Client: The target is a DUF4878 domain-containing protein from Lacibacter.

Target sequence: MMKKLSLILVVAIGLYACKQKRERPTDEVDTARQFIRSSLNGDYEWARELMIKDSLNLYELGVIEKKYNEEMSKKDKEGYKNSTIVIHSVENVSDTVAIVNYSNTYKNKPMPLKVIKRDGIWQVDLNYTFTGNL

Starting minibinder sequence: SAARILSLRDQIEMFADNVAFVLREIQKSEDAGKPNSKDARIARILHKGMKVNKARLEGELAAELS

Co-folded model of the target and the binder:
Amino acid sequence: MMKKLSLILVVAIGLYACKQKRERPTDEVDTARQFIRSSLNGDYEWARELMIKDSLNLYELGVIEKKYNEEMSKKDKEGYKNSTIVIHSVENVSDTVAIVNYSNTYKNKPMPLKVIKRDGIWQVDLNYTFTGNL
Amino acid sequence: SAARILSLRDQIEMFADNVAFVLREIQKSEDAGKPNSKDARIARILHKGMKVNKARLEGELAAELS
């Protein structure tokens, strides 16, 4: 019993440590890519780390996560997970605001994503995607 | 341009889907007896913002088609 419990604990610590060591992006494009990939893969824990954490943004990520968990078919989940992200354009509105126009190769639907820099850290602002407020 | 028209149509469709989803979440909160919960209040703010944005995109699409 102790050997099996110790093995399970070591595996759990290892998985936690690997996730904790995931490198944060350093520019607006890498931030967008990591957020989009995390969302396409259903990794909303990492996606949350990459976005602004106000109440509206957190609720908006929750909408995406609920749709993934409650409405998305296994076929669609696999399609998104296997898709490639395509960056069509990056518009630097200012030194601290970028709009990334992207799509994935599963649906091929171009969408905008706002990324903003606060306190030296680039973060996704989903409120732009949902409401158009820049 | 044709690319802009397609992008606007895709965005409007996404907003229609998201509006419908958020309305269902508001209804769930009401059915659960929690119409004034923090989540329900945030959902109503988001719903209003999405409807305004969708209407703006619909106007832009109409302008591109004229």
């Amino acid at each position: 019993m102790m050997k099996k419990l110790s093995l399970i604990l070591v595996v759990a610590i290892g998985l936690y440590a690997c996730k904790q060591k995931r490198e944060r992006p350093t520019d607006e494009v890498d931030t967008a890519r990591q957020f989009i990939r995390s969302s396409l893969n259903g990794d909303y824990e990492w996606a949350r780390e990459l976005m602004i954490k106000d109440s509206l943004n957190l609720y908006e990520l929750g909408v995406i996560e609920k749709k993934y968990n409650e409405e998305m078919s296994k076929k669609d989940k696999e399609g998104y997970k296997n898709s490639t992200i395509v960056i069509h354009s990056v518009e630097n509105v200012s030194d601290t605001v970028a709009i990334v126009n992207y799509s994935n190769t599963y649906k091929n639907k171009p969408m905008p994503l706002k990324v903003i820099k606060r306190d030296g850290i680039w973060q996704v602002d989903l409120n732009y995607t949902f409401t158009g407020n820049l | 341009s044709a690319a802009r028209i397609l992008s606007l149509r895709d965005q409007i469709e996404m907003f229609a889907d998201n509006v419908a989803f958020v309305l269902r979440e508001i209804q769930k909160s009401e059915d659960a007896g929690k119409p004034n919960s923090k989540d329900a209040r945030i959902a109503r703010i988001l719903h209003k913002g999405m409807k305004v944005n969708k209407a703006r995109l619909e106007g832009e699409l109409a302008a591109e088609l004229s």

Consultant: All structures here are computed, and each mutation's effect is inferred from the predicted interface rather than measured.

Client: What does V22E do in the binder's first helix?

Consultant: Computed binding goes down sharply. V22 only grazes the target's V63, yet with glutamate there the binder cannot be placed with confidence. A charged group may be costly so close to a nonpolar surface. The starting design remains the parent sequence.

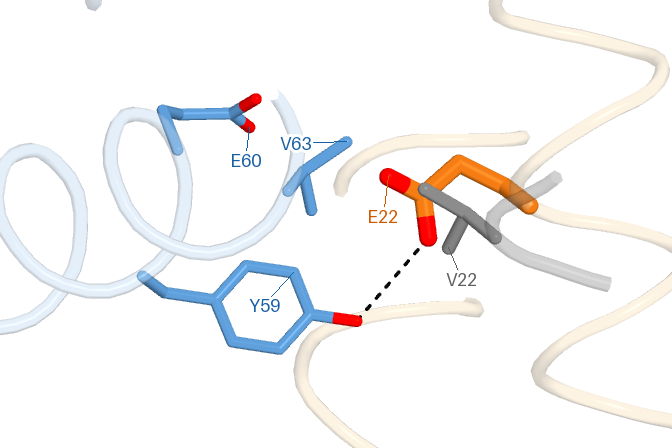
V22E near target Y59, E60 and V63, with the old side chain in gray, the new one in orange and target residues in blue. Dashes in these pictures mark polar contacts in a single prediction; the text follows the consensus of the predictions, so the two can differ.

Client: And A43Q, in the second helix?

Consultant: That design is a much poorer predicted binder, so alanine stays. A43 rests against the target's Y59. Glutamine keeps that contact and adds a hydrogen bond to it, but the binder's I42 loses touch with target L56. The longer side chain probably disturbs a close fit, at a cost the hydrogen bond cannot repay.

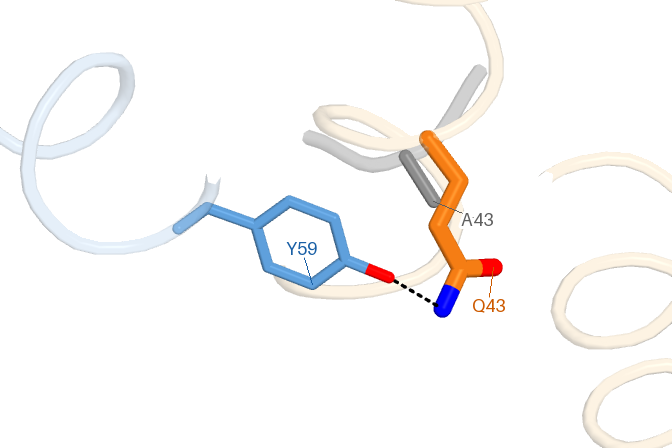
A43Q beside target Y59.

Client: How does D10N fare in the first helix?

Consultant: Predicted binding is essentially unchanged. Like aspartate, asparagine lies against the target's K109, and it adds a hydrogen bond to the backbone of target P110. The binder's L6 and M14 also reach target P110 and T129, respectively. These additions bring no clear benefit, and the mutation is not kept.

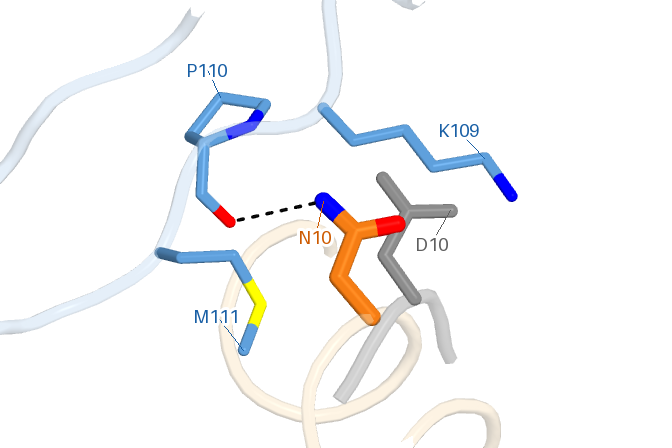
D10N with target K109, P110 and M111.

Client: What about D10S at the same position?

Consultant: It is predicted to improve binding, and this design becomes the parent sequence. Serine touches both K109 and P110 of the target, where aspartate meets only K109. Binder L6 and M14 gain the same contacts as with asparagine, so neither those nor the loss of charge explains the gain alone. A smaller side chain may simply sit better against this target loop.

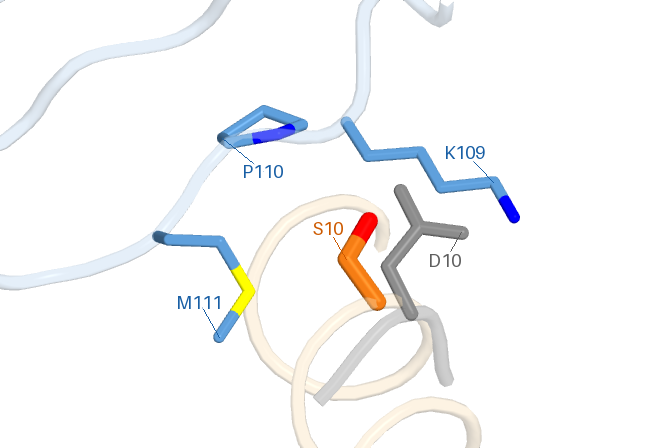
D10S with target K109, P110 and M111.

Client: What happens with F15Y, also in the first helix?

Consultant: Computed binding holds level, and the parent sequence stands. Either ring lies against the target's T129 and F130, and tyrosine adds a hydrogen bond to the T129 backbone. That bond may only compensate for the water its hydroxyl gives up.

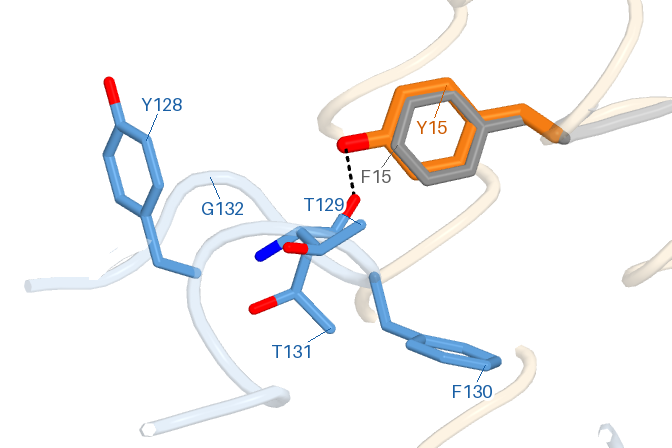
F15Y beside the target stretch from Y128 to G132.

Client: And its neighbor, M14F?

Consultant: This design is a better predicted binder, so M14F joins D10S in the parent sequence. Methionine contacts the target's M111 and T129, while phenylalanine keeps both and extends to F130. A broad, rigid ring plausibly covers this largely nonpolar patch more fully than a flexible chain does.

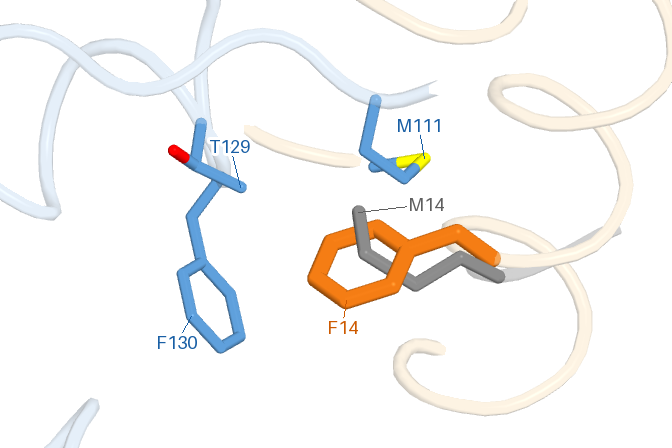
M14F among target M111, T129 and F130.

Client: What comes of E13D, one position earlier?

Consultant: It makes little difference to predicted binding and is not adopted. E13 forms a salt bridge with the target's K109, which the shorter aspartate hardly reaches. That suggests the bridge contributes little, as is common for charge pairs exposed to water.

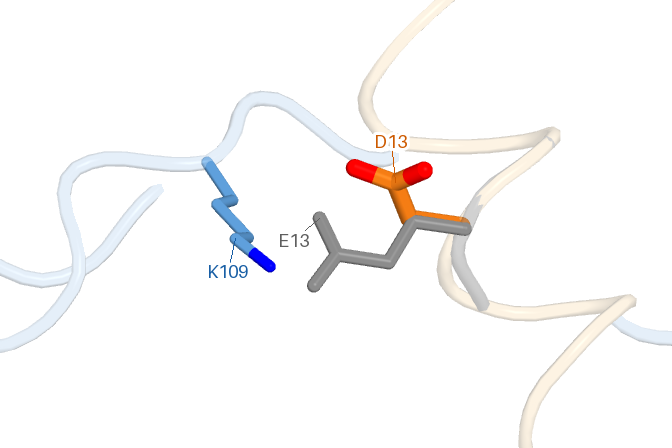
E13D near target K109.

Client: How about I42L in the second helix?

Consultant: The two designs are comparable predicted binders, and isoleucine stays. Both side chains sit against the target's S55, L56 and Y59. Around leucine, binder K38 gains a hydrogen bond to target S55, and binder D39 and I45 meet target Y59 and L56, respectively, while binder L46 loses L56. The contacts appear to be redistributed with no net gain.

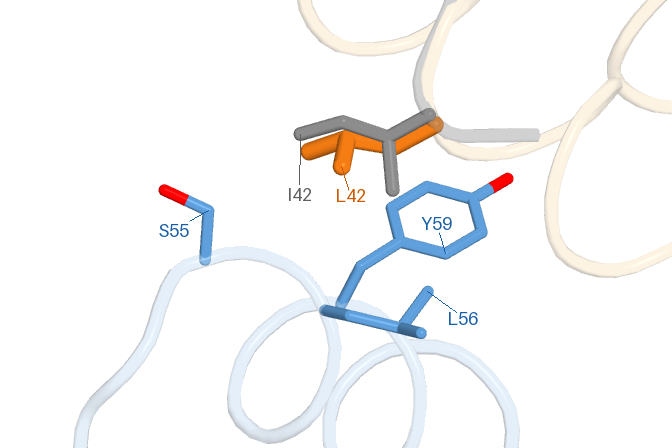
I42L with target S55, L56 and Y59.

Client: Farther along that helix, what does G49N do?

Consultant: Computed binding barely moves, so the parent sequence is retained. Glycine only brushes the target's T131, whereas asparagine settles against it, and binder K38 gains a hydrogen bond to target S55. There seems to be room for a side chain here, but little reward for this one.

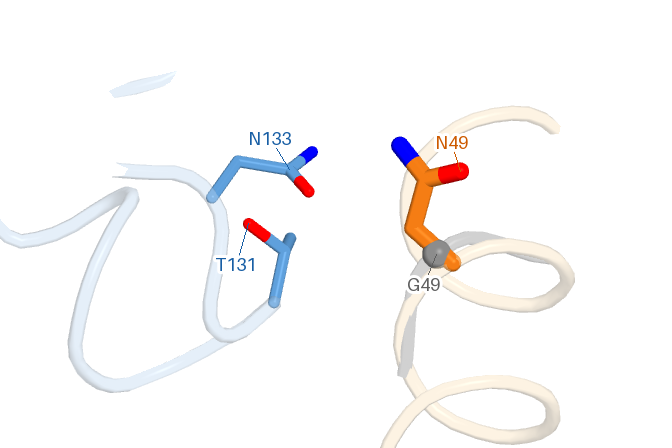
G49N near target T131 and N133.

Client: And L6E, near the start of the first helix?

Consultant: The predicted effect is neutral, and leucine remains. Glutamate leans on the target's P110 as leucine does. Its methylene groups can probably supply that contact while the charged tip stays in water.

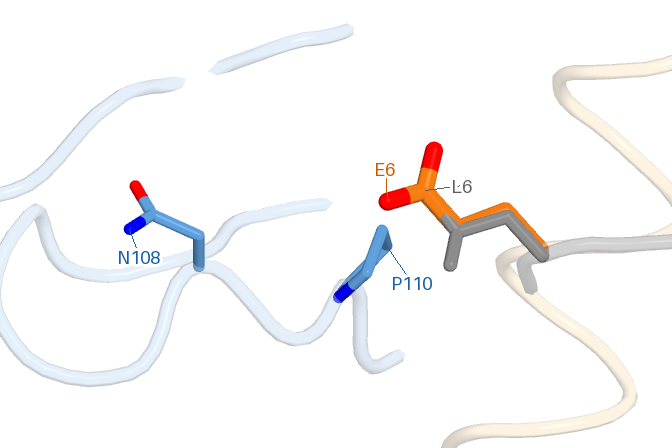
L6E near target N108 and P110.

Client: What is the effect of N18Y, midway along that helix?

Consultant: The complex is predicted to be about as stable as before, so N18 stays. Asparagine hydrogen bonds to the target's K67 and touches F130. Tyrosine exchanges that bond for packing across target V63, I64, K67 and F130. Elsewhere, binder D17 gains a salt bridge to target K67, and binder V22 and D39 meet target V63 and Y59, respectively. The contacts do not explain why so much extra packing yields no gain.

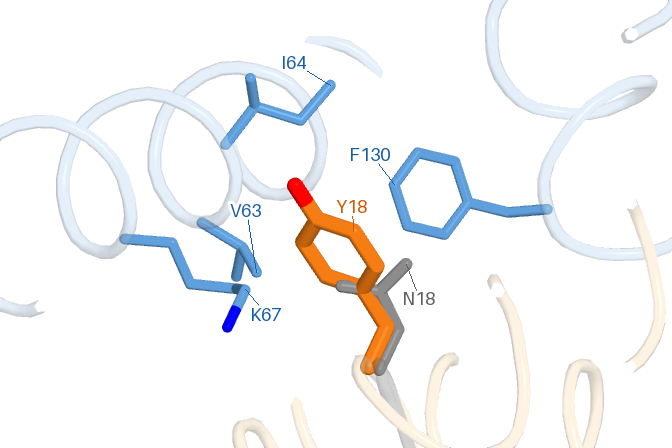
N18Y among target V63, I64, K67 and F130.

Client: How does V22Y compare with the parent sequence?

Consultant: It is predicted to destabilize the complex severely and is dropped. Valine's light touch on target V63 gives way to a model with no reliable binding arrangement. Tyrosine is uncharged, so charge cannot be the only difficulty at this position, and space is probably limited too.

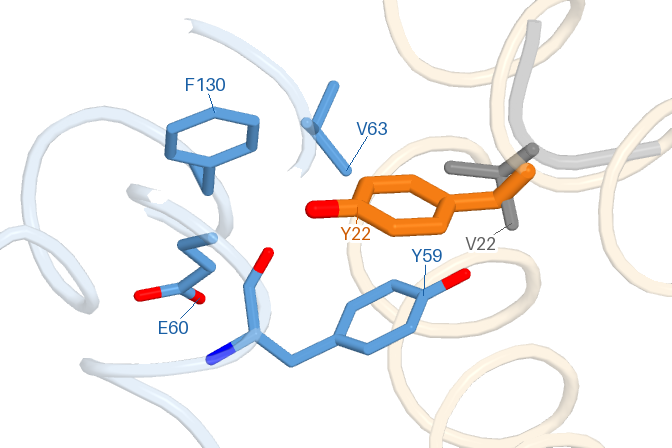
V22Y laid onto the parent sequence's pose, with target Y59, E60, V63 and F130.

Client: What about S10A, opposite the target loop?

Consultant: Alanine roughly matches serine in computed binding, and serine is kept. Both contact the target's K109 and P110, and with alanine the binder's S7 gains a hydrogen bond to the P110 backbone. The hydroxyl at position 10 thus looks dispensable, which supports small size as the feature separating these two from aspartate and asparagine.

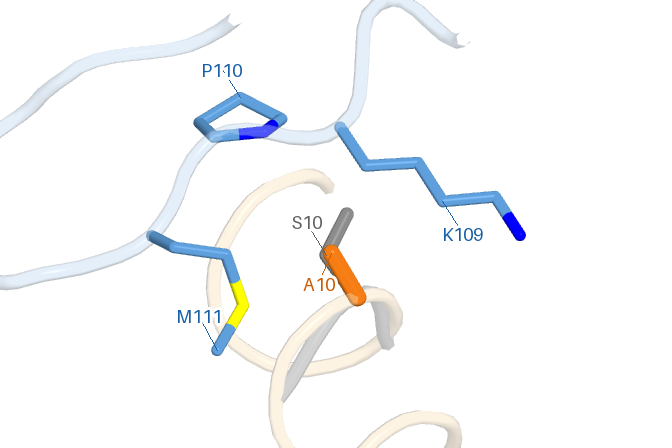
S10A with target K109, P110 and M111.

Client: And V22D in the first helix?

Consultant: Computed binding falls steeply, so valine stays. In place of the glancing contact with target V63, there is no dependable pose to inspect. Aspartate is close to valine in size, but charged and less suited to a helix. Taken with glutamate and tyrosine, it suggests that this position needs a side chain both compact and nonpolar.

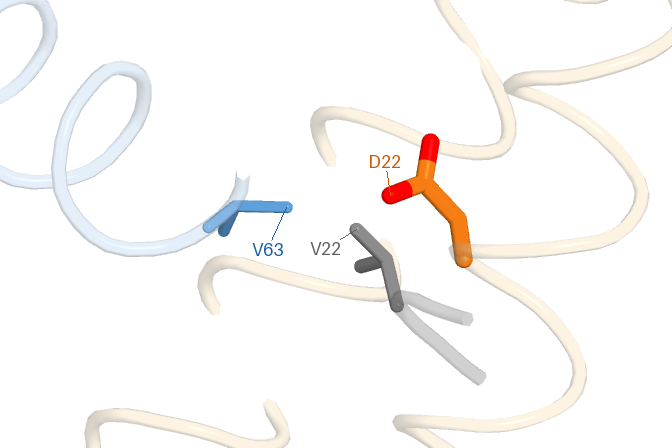
V22D near target V63.

Client: What does F15L do in that helix?

Consultant: It is predicted to stabilize the complex, and it enters the parent sequence alongside D10S and M14F. Leucine keeps phenylalanine's contact with target F130 but gives up T129. In the binder's second helix, N53 gains a hydrogen bond to the backbone of target F130, and R56 reaches target L134. Leucine may let that helix settle in a way the bulkier phenylalanine and tyrosine do not.

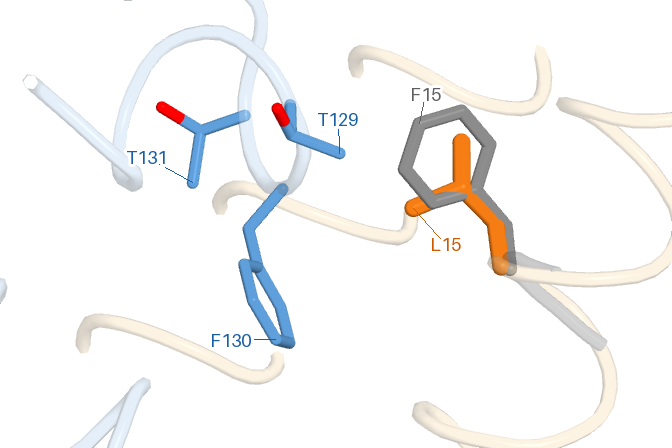
F15L beside target T129, F130 and T131.

Client: How does L46Y turn out in the second helix?

Consultant: This mutation is predicted to impair binding greatly and is left out. Leucine nestles among the target's L56, Y59, E60 and F130. Tyrosine keeps the other contacts but loses L56, as does the binder's I42. The long ring with its polar tip probably fits poorly here and shifts the helix away from L56.

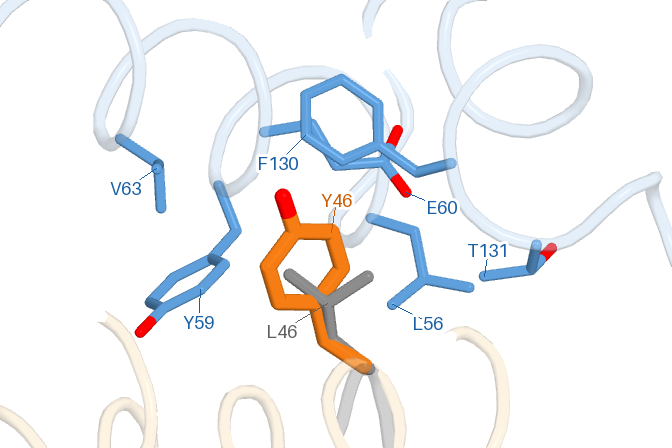
L46Y among target L56, Y59, E60, V63, F130 and T131.

Client: And E25F, toward the end of the first helix?

Consultant: Predicted binding stays much the same, and glutamate is retained. Its salt bridge to the target's K66 disappears, and phenylalanine only skims target Y59 and K66. As at binder position 13, the charge pair appears to be expendable.

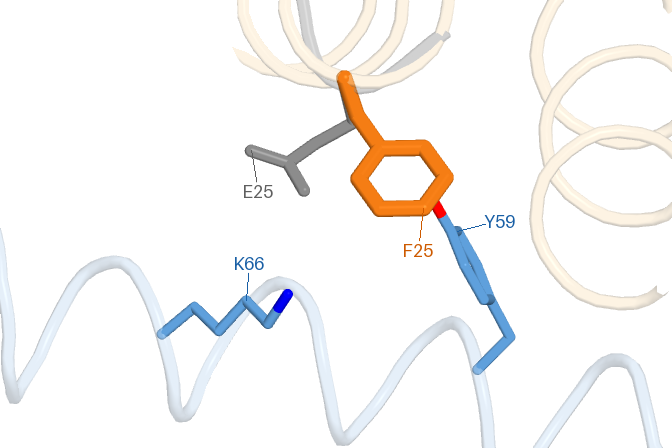
E25F near target Y59 and K66.

Client: What about D39Y, early in the second helix?

Consultant: The design is neither a better nor a poorer predicted binder, so D39 remains. Aspartate and tyrosine each rest on the target's Y59, and the larger ring finds no additional partner.

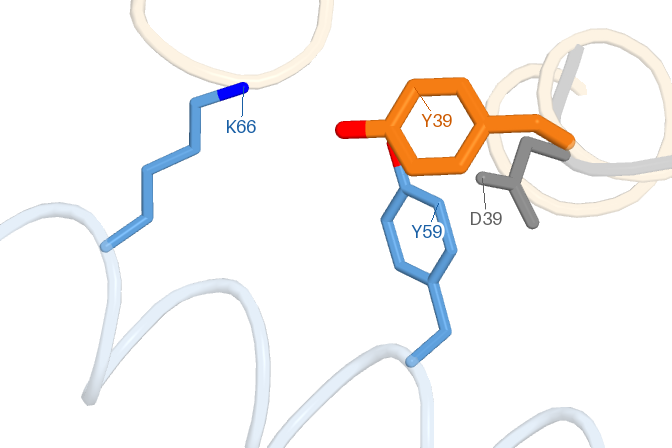
D39Y near target Y59 and K66.

Client: What happens with P35E, in the binder's loop?

Consultant: Computed binding is about the same, and the mutation is not carried forward. Neither proline nor glutamate makes a lasting contact with the target, which fits a position outside the interface.

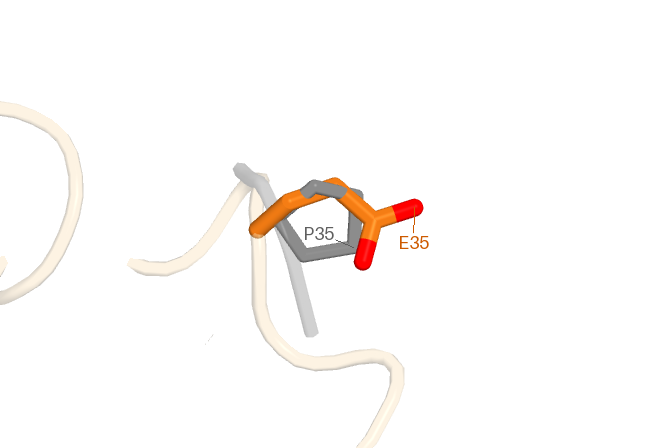
P35E, with no target residue close enough to be drawn.

Client: Which design comes out best overall?

Consultant: The one carrying D10S, M14F and F15L. It is a far better predicted binder than the starting design, and its interface is modelled with confidence.

Its sequence is: SAARILSLRSQIEFLADNVAFVLREIQKSEDAGKPNSKDARIARILHKGMKVNKARLEGELAAELS

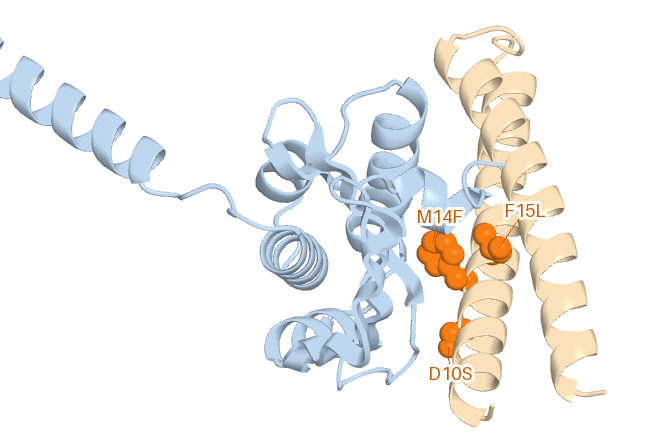
The whole final complex, with the target in pale blue, the binder in pale orange and the side chains changed by D10S, M14F and F15L as orange spheres.

Client: So what does this target want from a binder?

Consultant: The predictions favor closely fitted nonpolar packing around the target's F130 and along its helix bearing L56, Y59 and V63. On the binder's first helix, that means phenylalanine at 14 to span target M111, T129 and F130, leucine in preference to an aromatic ring at 15, and a small residue such as serine or alanine at 10, against target K109 and P110. They also favor keeping valine at 22 and, on the second helix, alanine at 43 and leucine at 46.

Binder position 42 accepts isoleucine or leucine, and 18 accepts asparagine or tyrosine. The binder's Q11, F21, R24, M50, N53 and R56 also line the modelled interface, though no mutation tests them. The salt bridges from binder E13 and E25 can each be lost with little predicted effect, and the substitutions at 6, 35, 39 and 49 are tolerated without benefit.

What the predictions disfavor is charge or bulk at binder position 22, a long side chain such as glutamine at 43, and tyrosine at 46. An added hydrogen bond or a wider spread of contacts does not reliably raise computed binding here, and a side chain's fit to the available space appears to matter more.